An exposed phenylalanine on a loop of ADP-ribose pyrophosphatase, the target, marks the site addressed here, beside a run of strand residues that includes a second phenylalanine. The binder is a nanobody that meets this surface with CDR2, CDR3 and part of its framework.

Target sequence: MPIKTPFVATDSIIECFDDNGNFNGIVLIKRGNRPYGTALPGGFVEIGERVEDACVREMKEETGLEVSLRHLLGVYSDPKRDPRFHTVSVVYISRASGFPKAGDDAKECALFHLSQIPWEDLVFDHEKILRDYLNYKENC

Starting nanobody: EVQLVESGGGQVETGGSLRLSCQASGSSASKYNVAWFRQRPGKEREFVATIVSWVDVTTYGSSVKGRFTISRDNAKSTVYLQMNSLKPEDTAVYYCYAYNSRGNSWGQGTQVTVSS

Computed backbone of the complex, before any changes:
């Protein structure tokens, strides 16, 4: 009997800073495929790839940013979090300097201030993730 | 491909105001996110402000928040940067930058000089 497991994904809240160390915002993307809406940048872990490396790779691919991982925010594993199929996402808070650029036709990205998160446009369980992130920031 | 032309630069005294315009031409101009960057003498380009195309969101760099306002007039295919309470350190060439999944484009820049 073949072993069947959920897909493993990774997403990140990328904290963008200017050259003086001032916080400018986080990166969100516009999805080009279903489910349509706004999401955190992220993607699937490939066979043979560590999740940390997948996160850094996906952030470069989707946002053009070289990130450093700062904190593991959590593992998001509700079986229904992704309407397409069963996914588990490992979510990091990461840091970058610079301005995001979309890396492919399927997605666009931009910089968002924390007071401007488009809560009603978020897909997957990314509202829960971003609220957990805001709670984390307030308790640090 | 979108083409951008900035205008509205010039000289102004400390505390004054200027409004920059970035006019876009080409197909699908309204589908681009637009940002303003500036390059101060001897420095790298730095982010000033952005307006997002798919949601009604604006974001500002920390050095200009509260003083600058970015806005968009889709009927004119124009993005504005209203710059108030100008300081000598705002002296720079200001560039308009359009970006989305299909590509990106820079304008040629407009000089802003703030005198003491």
């Amino acid at each position: 009997m073949p072993i069947k497991t959920p897909f493993v994904a990774t997403d990140s809240i990328i904290e963008c800073f200017d050259d003086n160390g001032n916080f400018n915002g986080i990166v969100l993307i516009k999805r080009g495929n279903r489910p349509y809406g706004t999401a955190l940048p992220g993607g699937f872990v490939e066979i043979g790839e560590r999740v940390e490396d997948a996160c850094v790779r996906e952030m470069k691919e989707e946002t053009g940013l070289e990130v450093s991982l700062r904190h593991l925010l959590g593992v998001y594993s509700d079986p229904k979090r992704d309407p397409r199929f069963h996914t588990v996402s490992v979510v990091y808070i990461s840091r970058a300097s610079g301005f995001p650029k979309a890396g492919d036709d399927a997605k666009e990205c931009a910089l968002f201030h924390l007071s401007q998160i488009p809560w009603e446009d978020l897909v997957f369980d990314h509202e829960k993730i971003l609220r957990d992130y805001l709670n984390y920031k307030e308790n640090c | 491909e979108v083409q951008l032309v900035e205008s509205g630069g010039g000289q102004v005294e400390t505390g004054g105001s200027l409004r920059l315009s970035c006019q876009a031409s080409g197909s699908s101009a309204s589908k681009y996110n637009v940002a303003w960057f500036r390059q101060r003498p001897g420095k790298e380009r730095e982010f000033v402000a952005t307006i997002v195309s798919w949601v009604d969101v604006t974001t500002y760099g920390s050095s200009v928040k509260g003083r600058f306002t970015i806005s968009r007039d889709n009927a004119k295919s124009t993005v504005y940067l209203q710059m108030n309470s100008l300081k000598p350190e705002d002296t720079a060439v200001y560039y308009c930058y359009a970006y989305n999944s299909r590509g990106n484009s820079w304008g040629q820049g407009t000089q802003v000089t703030v005198s003491s």

Numbering runs sequentially along each chain and follows no antibody scheme. All structures and outcomes here come from a structural model, so they are plausible predictions that no measurement has confirmed.

## Design 1

What do A35L and Y99L do to the starting nanobody?

Computed binding goes down sharply. Binder Tyr99 originally rests against the target's loop phenylalanine, Phe99, which binder Ala35 only grazes. With both leucines the model finds no reliable placement, so the lost ring and the added bulk cannot be judged separately. The start remains the working design.

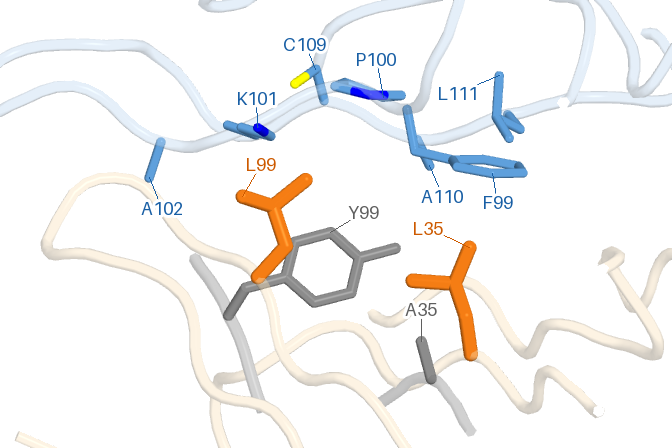
Y99L and A35L near target Phe99 and Cys109 to Leu111, with old side chains gray, new ones orange and target residues blue. These views use one predicted model apiece and draw its polar contacts as dashes; the description keeps to bonds found in a majority of the models.

## Design 2

How does V52N fare together with Y97F?

The pair ranks far worse and is dropped. Binder Val52 lies against target Ala110 and Phe112, and binder Tyr97 against target Phe99, but the variant has no dependable pose. A polar amide may suit that nonpolar patch poorly, though the missing tyrosine hydroxyl could also matter.

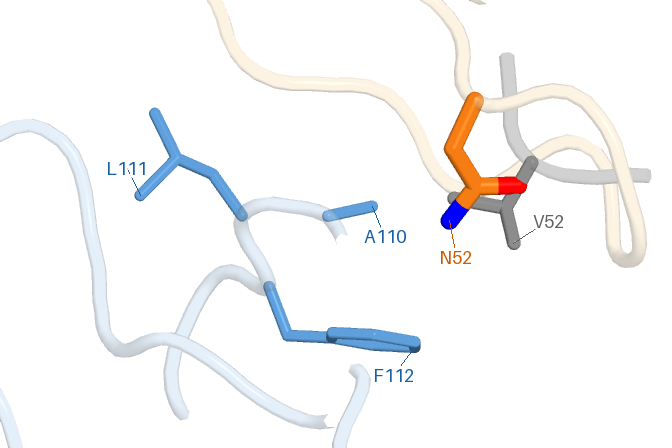
V52N beside target Ala110, Leu111 and Phe112.

## Design 3

What happens with K31L and V57A?

Computed binding goes up, and both enter the working design. Binder position 31 makes no lasting target contact as either residue. Ala57 keeps valine's contact with target Phe112 but gives up Gln116, while binder Thr58 gains a backbone hydrogen bond to that glutamine and binder Val55 reaches target Pro118. The smaller side chain may let CDR2 settle closer, although neither substitution is tested alone.

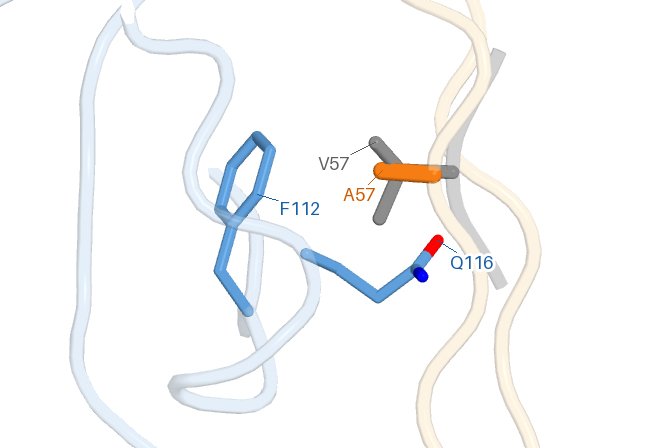
V57A with target Phe112 and Gln116.

## Design 4

What is the effect of V52Y alone?

It is predicted to destabilize the complex greatly, so Val52 stays. Valine fits against target Ala110 and Phe112, whereas tyrosine leaves the nanobody without a convincing placement. The space probably cannot hold a large ring.

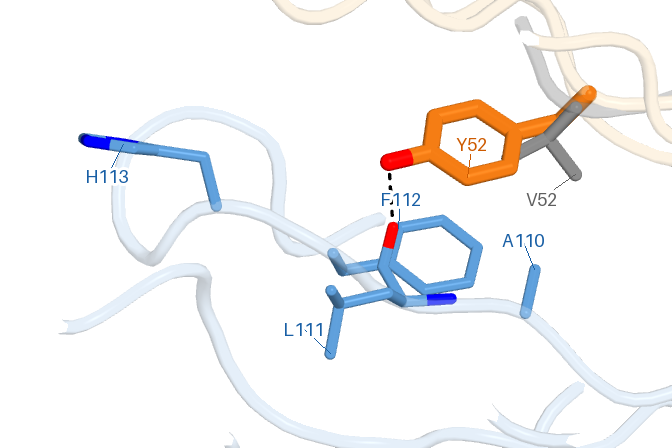
V52Y next to target Ala110 through His113.

## Design 5

Where do T59I and Y97W leave the nanobody?

It ranks far worse, and neither is kept. Binder Thr59 hydrogen-bonds to the backbone of target Leu111 and His113. Isoleucine touches both, plus target Phe112, but has no hydroxyl to make those bonds. Binder Trp97 still meets target Phe99, while binder Phe47 loses target Leu111 and binder Val55 loses target Pro118 and Asp121. Either the missing bonds or the larger ring could be responsible.

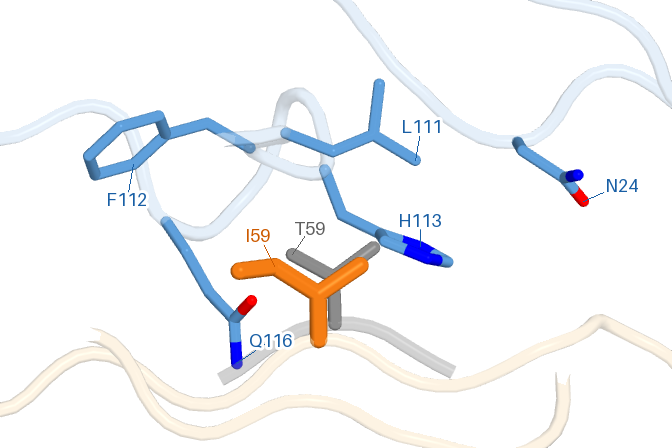
T59I among target Asn24, Leu111, Phe112, His113 and Gln116.

## Design 6

How does the complex respond to A57P with Y97F?

Computed binding falls steeply, and the pair is set aside. Binder Ala57 and Tyr97 touch target Phe112 and Phe99 respectively, and their replacements cannot be placed with confidence. Y97F also appears in design 2, which casts suspicion on it, but proline could equally distort CDR2.

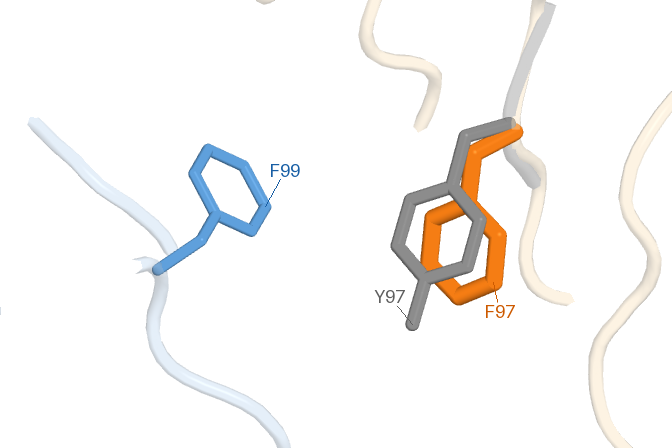
Y97F by target Phe99, with the variant laid onto the earlier design's pose.

## Design 7

Does S28P in CDR1 change anything?

The ranking is about level, so the working design keeps serine. Neither residue has a steady hold on the target. Binder Asn100 loses its contact with target Glu108, apparently at little cost.

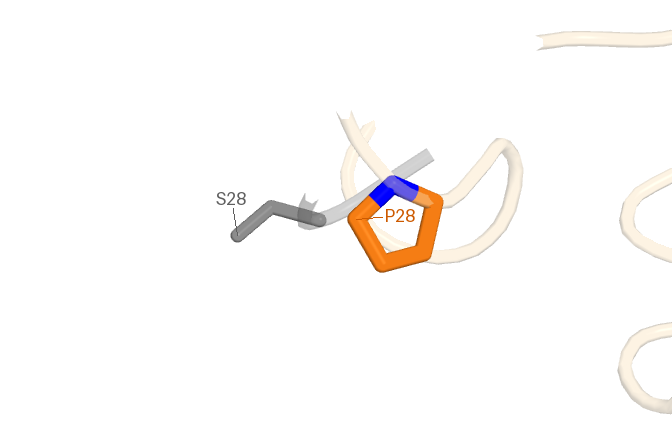
S28P, with no target residue close enough to draw.

## Design 8

What follows from Y99P and S101Y in CDR3?

Together they are predicted to destabilize the complex severely and are discarded. In the working design, Tyr99 lies on target Phe99, and Ser101 hydrogen-bonds to target Glu108 and the backbone of target Asp105. The variant docks differently, with its Pro99 against target Leu111 and Gln116 and its Tyr101 just brushing Phe99. Removing an aromatic contact and a small polar anchor at once may undo the original arrangement.

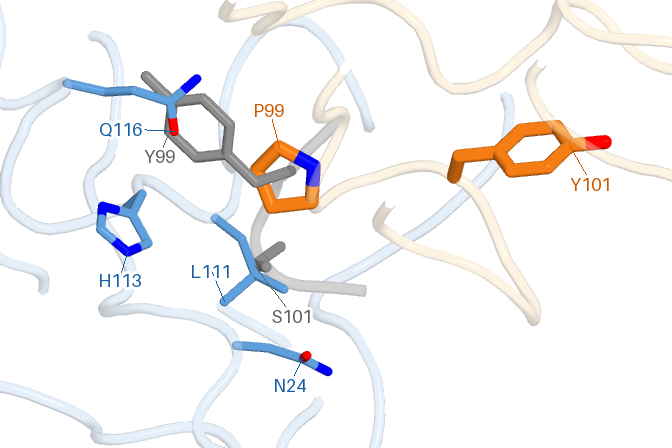
S101Y and Y99P near target Asn24, Leu111, His113 and Gln116, with the old binder laid onto the new pose.

## Design 9

How do T50A and V52W compare with the working design?

They rank far worse and go no further. Binder Thr50 contacts target Phe99, and Val52 contacts target Ala110 and Phe112; after the substitutions no trustworthy pose emerges. Crowding by tryptophan would agree with the V52Y result, though T50A may contribute.

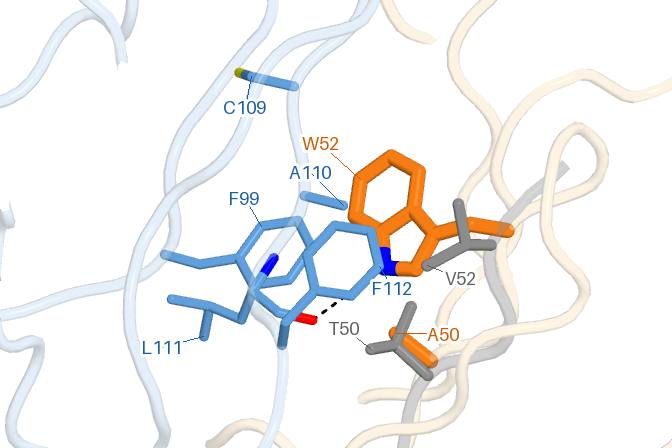
V52W and T50A beside target Phe99 and Cys109 through Phe112.

## Design 10

What comes of combining W54Y with T59I?

Computed binding drops a long way, and both are rejected. Binder Trp54 spreads across target Ile29, Lys30, Glu108, Cys109, Ala110 and Phe112 and hydrogen-bonds to target Thr38. The variant has no credible placement. Tyrosine may not reproduce the indole's fit, and isoleucine cannot make Thr59's bonds to the target backbone, so either could explain the loss.

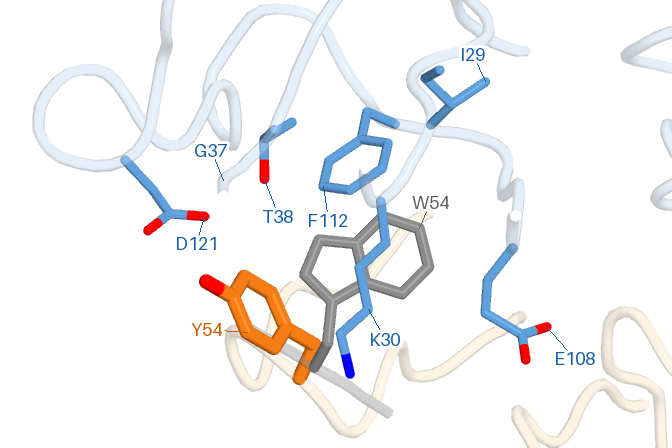
W54Y near target Ile29, Lys30, Thr38 and Phe112, with the variant laid onto the earlier design's pose.

## Design 11

And if W54Y comes with S101D?

This design also ranks far worse and is not retained. No reliable pose shows what replaces the contacts of binder Trp54 and Ser101. Besides the loss of the indole, aspartate would bring a negative charge near target Asp105 and Glu108, where serine makes hydrogen bonds, so repulsion is another possible cause.

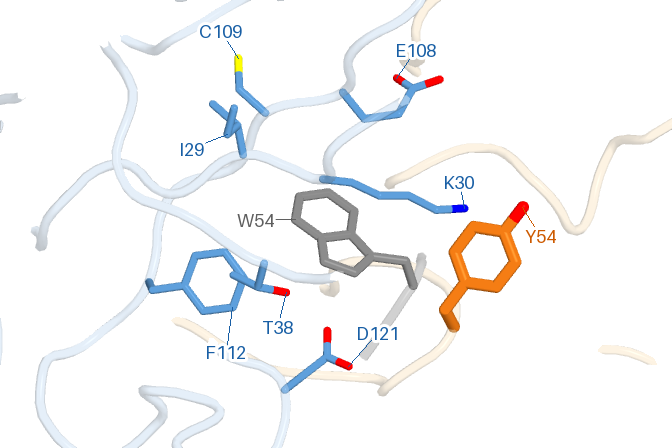
W54Y near target Ile29, Thr38, Glu108 and Cys109, with the variant laid onto the earlier design's pose.

## Design 12

What do A29V and D56P bring?

They are predicted to stabilize the complex, and both join the working design. Binder position 29 has no persistent target contact before or after, and position 56 only skims target Gln116 either way. Binder Asn100 loses its contact with target Glu108. The contacts do not explain the gain, though proline might stiffen CDR2 in a useful shape.

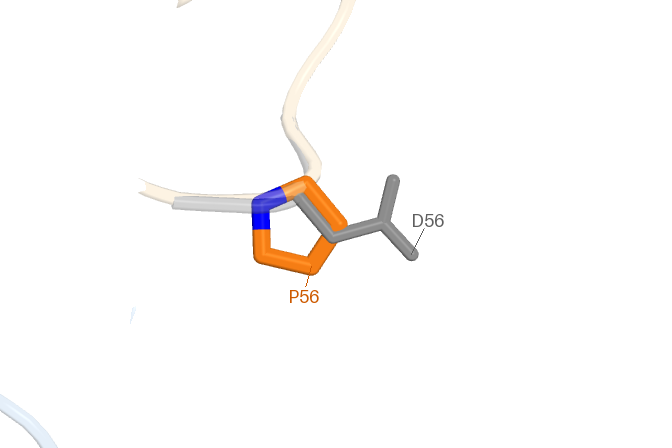
D56P, with no target residue near enough to be shown.

## Design 13

How do the neighboring substitutions W54F and V55T turn out?

Computed binding goes down heavily, so the working design stands. Binder Phe54 covers the same target residues as tryptophan but cannot hydrogen-bond to target Thr38. Binder Thr55 keeps target Phe112 while losing Pro118 and Asp121, and the bond from binder Thr58 to target Gln116 disappears. New contacts from binder Ser101 to target Lys107 and Glu108 do not compensate. Similar shape seems insufficient here, though the two effects cannot be separated.

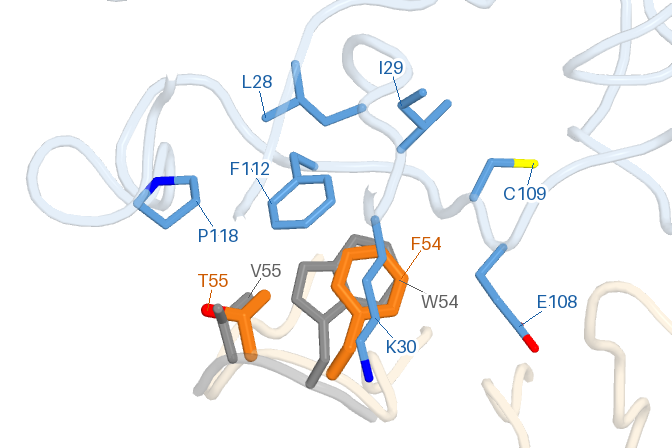
W54F and V55T among target Ile29, Lys30, Glu108, Phe112 and Pro118.

## Design 14

What does N33T do on its own?

It ranks better and is carried forward. Binder Asn33 hydrogen-bonds to the backbone of target Cys109, whereas threonine merely brushes target Ala110. Binder Tyr99 now bonds to that backbone, and binder Ser53 bonds to target Glu108 as binder Ser101 lets go of it. Binder Tyr97 also leaves target Phe99. The shorter side chain appears to help indirectly, by letting its neighbors rearrange their hydrogen bonds.

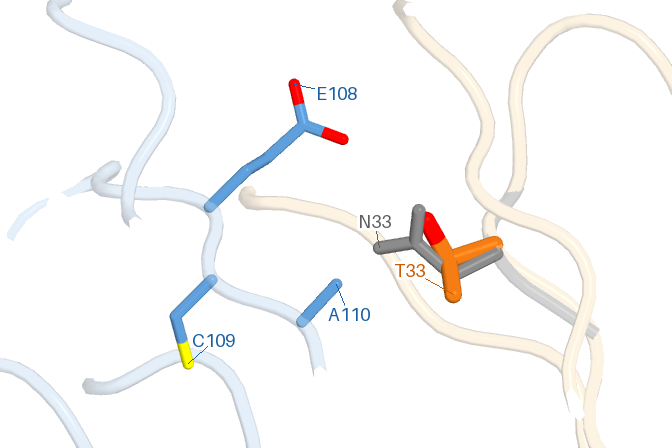
N33T beside target Glu108, Cys109 and Ala110.

## Design 15

How does S28P behave now that Val29 and Thr33 share its loop?

Computed binding is essentially unchanged, and the substitution is left out. As before, neither serine nor proline engages the target consistently.

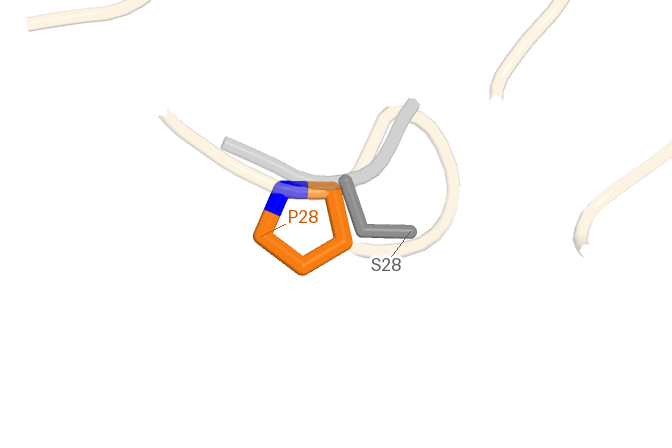
S28P, with no target residue within drawing range.

## The resulting nanobody

The best design is design 14, which carries A29V, K31L, N33T, D56P and V57A. It ranks far better than the start, and its interface is predicted with confidence.

Its sequence: EVQLVESGGGQVETGGSLRLSCQASGSSVSLYTVAWFRQRPGKEREFVATIVSWVPATTYGSSVKGRFTISRDNAKSTVYLQMNSLKPEDTAVYYCYAYNSRGNSWGQGTQVTVSS

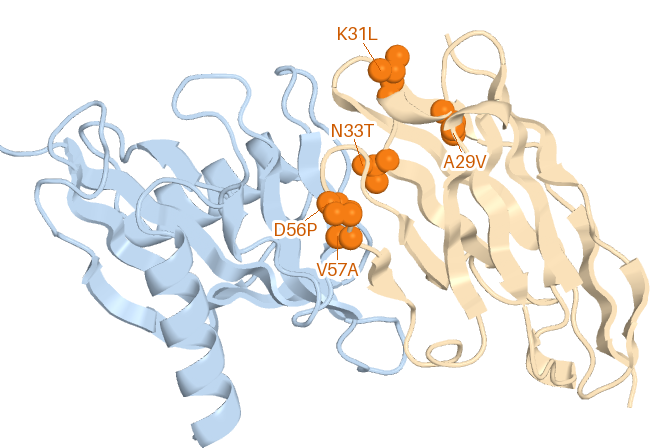
The whole final complex, with the target pale blue, the binder pale orange and side chains that differ from the start as orange spheres.

## What does this target want from a binder?

The predictions favor an interface centered on CDR2. Binder position 54 suits tryptophan, which combines a broad face with a hydrogen bond to target Thr38. Compact nonpolar side chains, binder Val52, Val55 and Ala57, surround target Phe112. Binder Thr59 offers a hydroxyl to the backbone of target Leu111 and His113, while binder Ser53 and the Thr58 backbone bond to target Glu108 and Gln116 respectively.

Around target Phe99, the favored binder has aromatic Phe37, Phe47 and Tyr99 alongside small Ala35 and Thr50. Threonine is preferred to asparagine at binder position 33, apparently leaving the target's Cys109 backbone to Tyr99.

The clearest thing to avoid is a large ring at binder position 52. On the weaker evidence of paired substitutions, the predictions also disfavor polar replacements for binder Val52 or Val55, replacing Trp54, Thr59, Tyr97 or Tyr99, and an acidic or bulky residue in place of Ser101.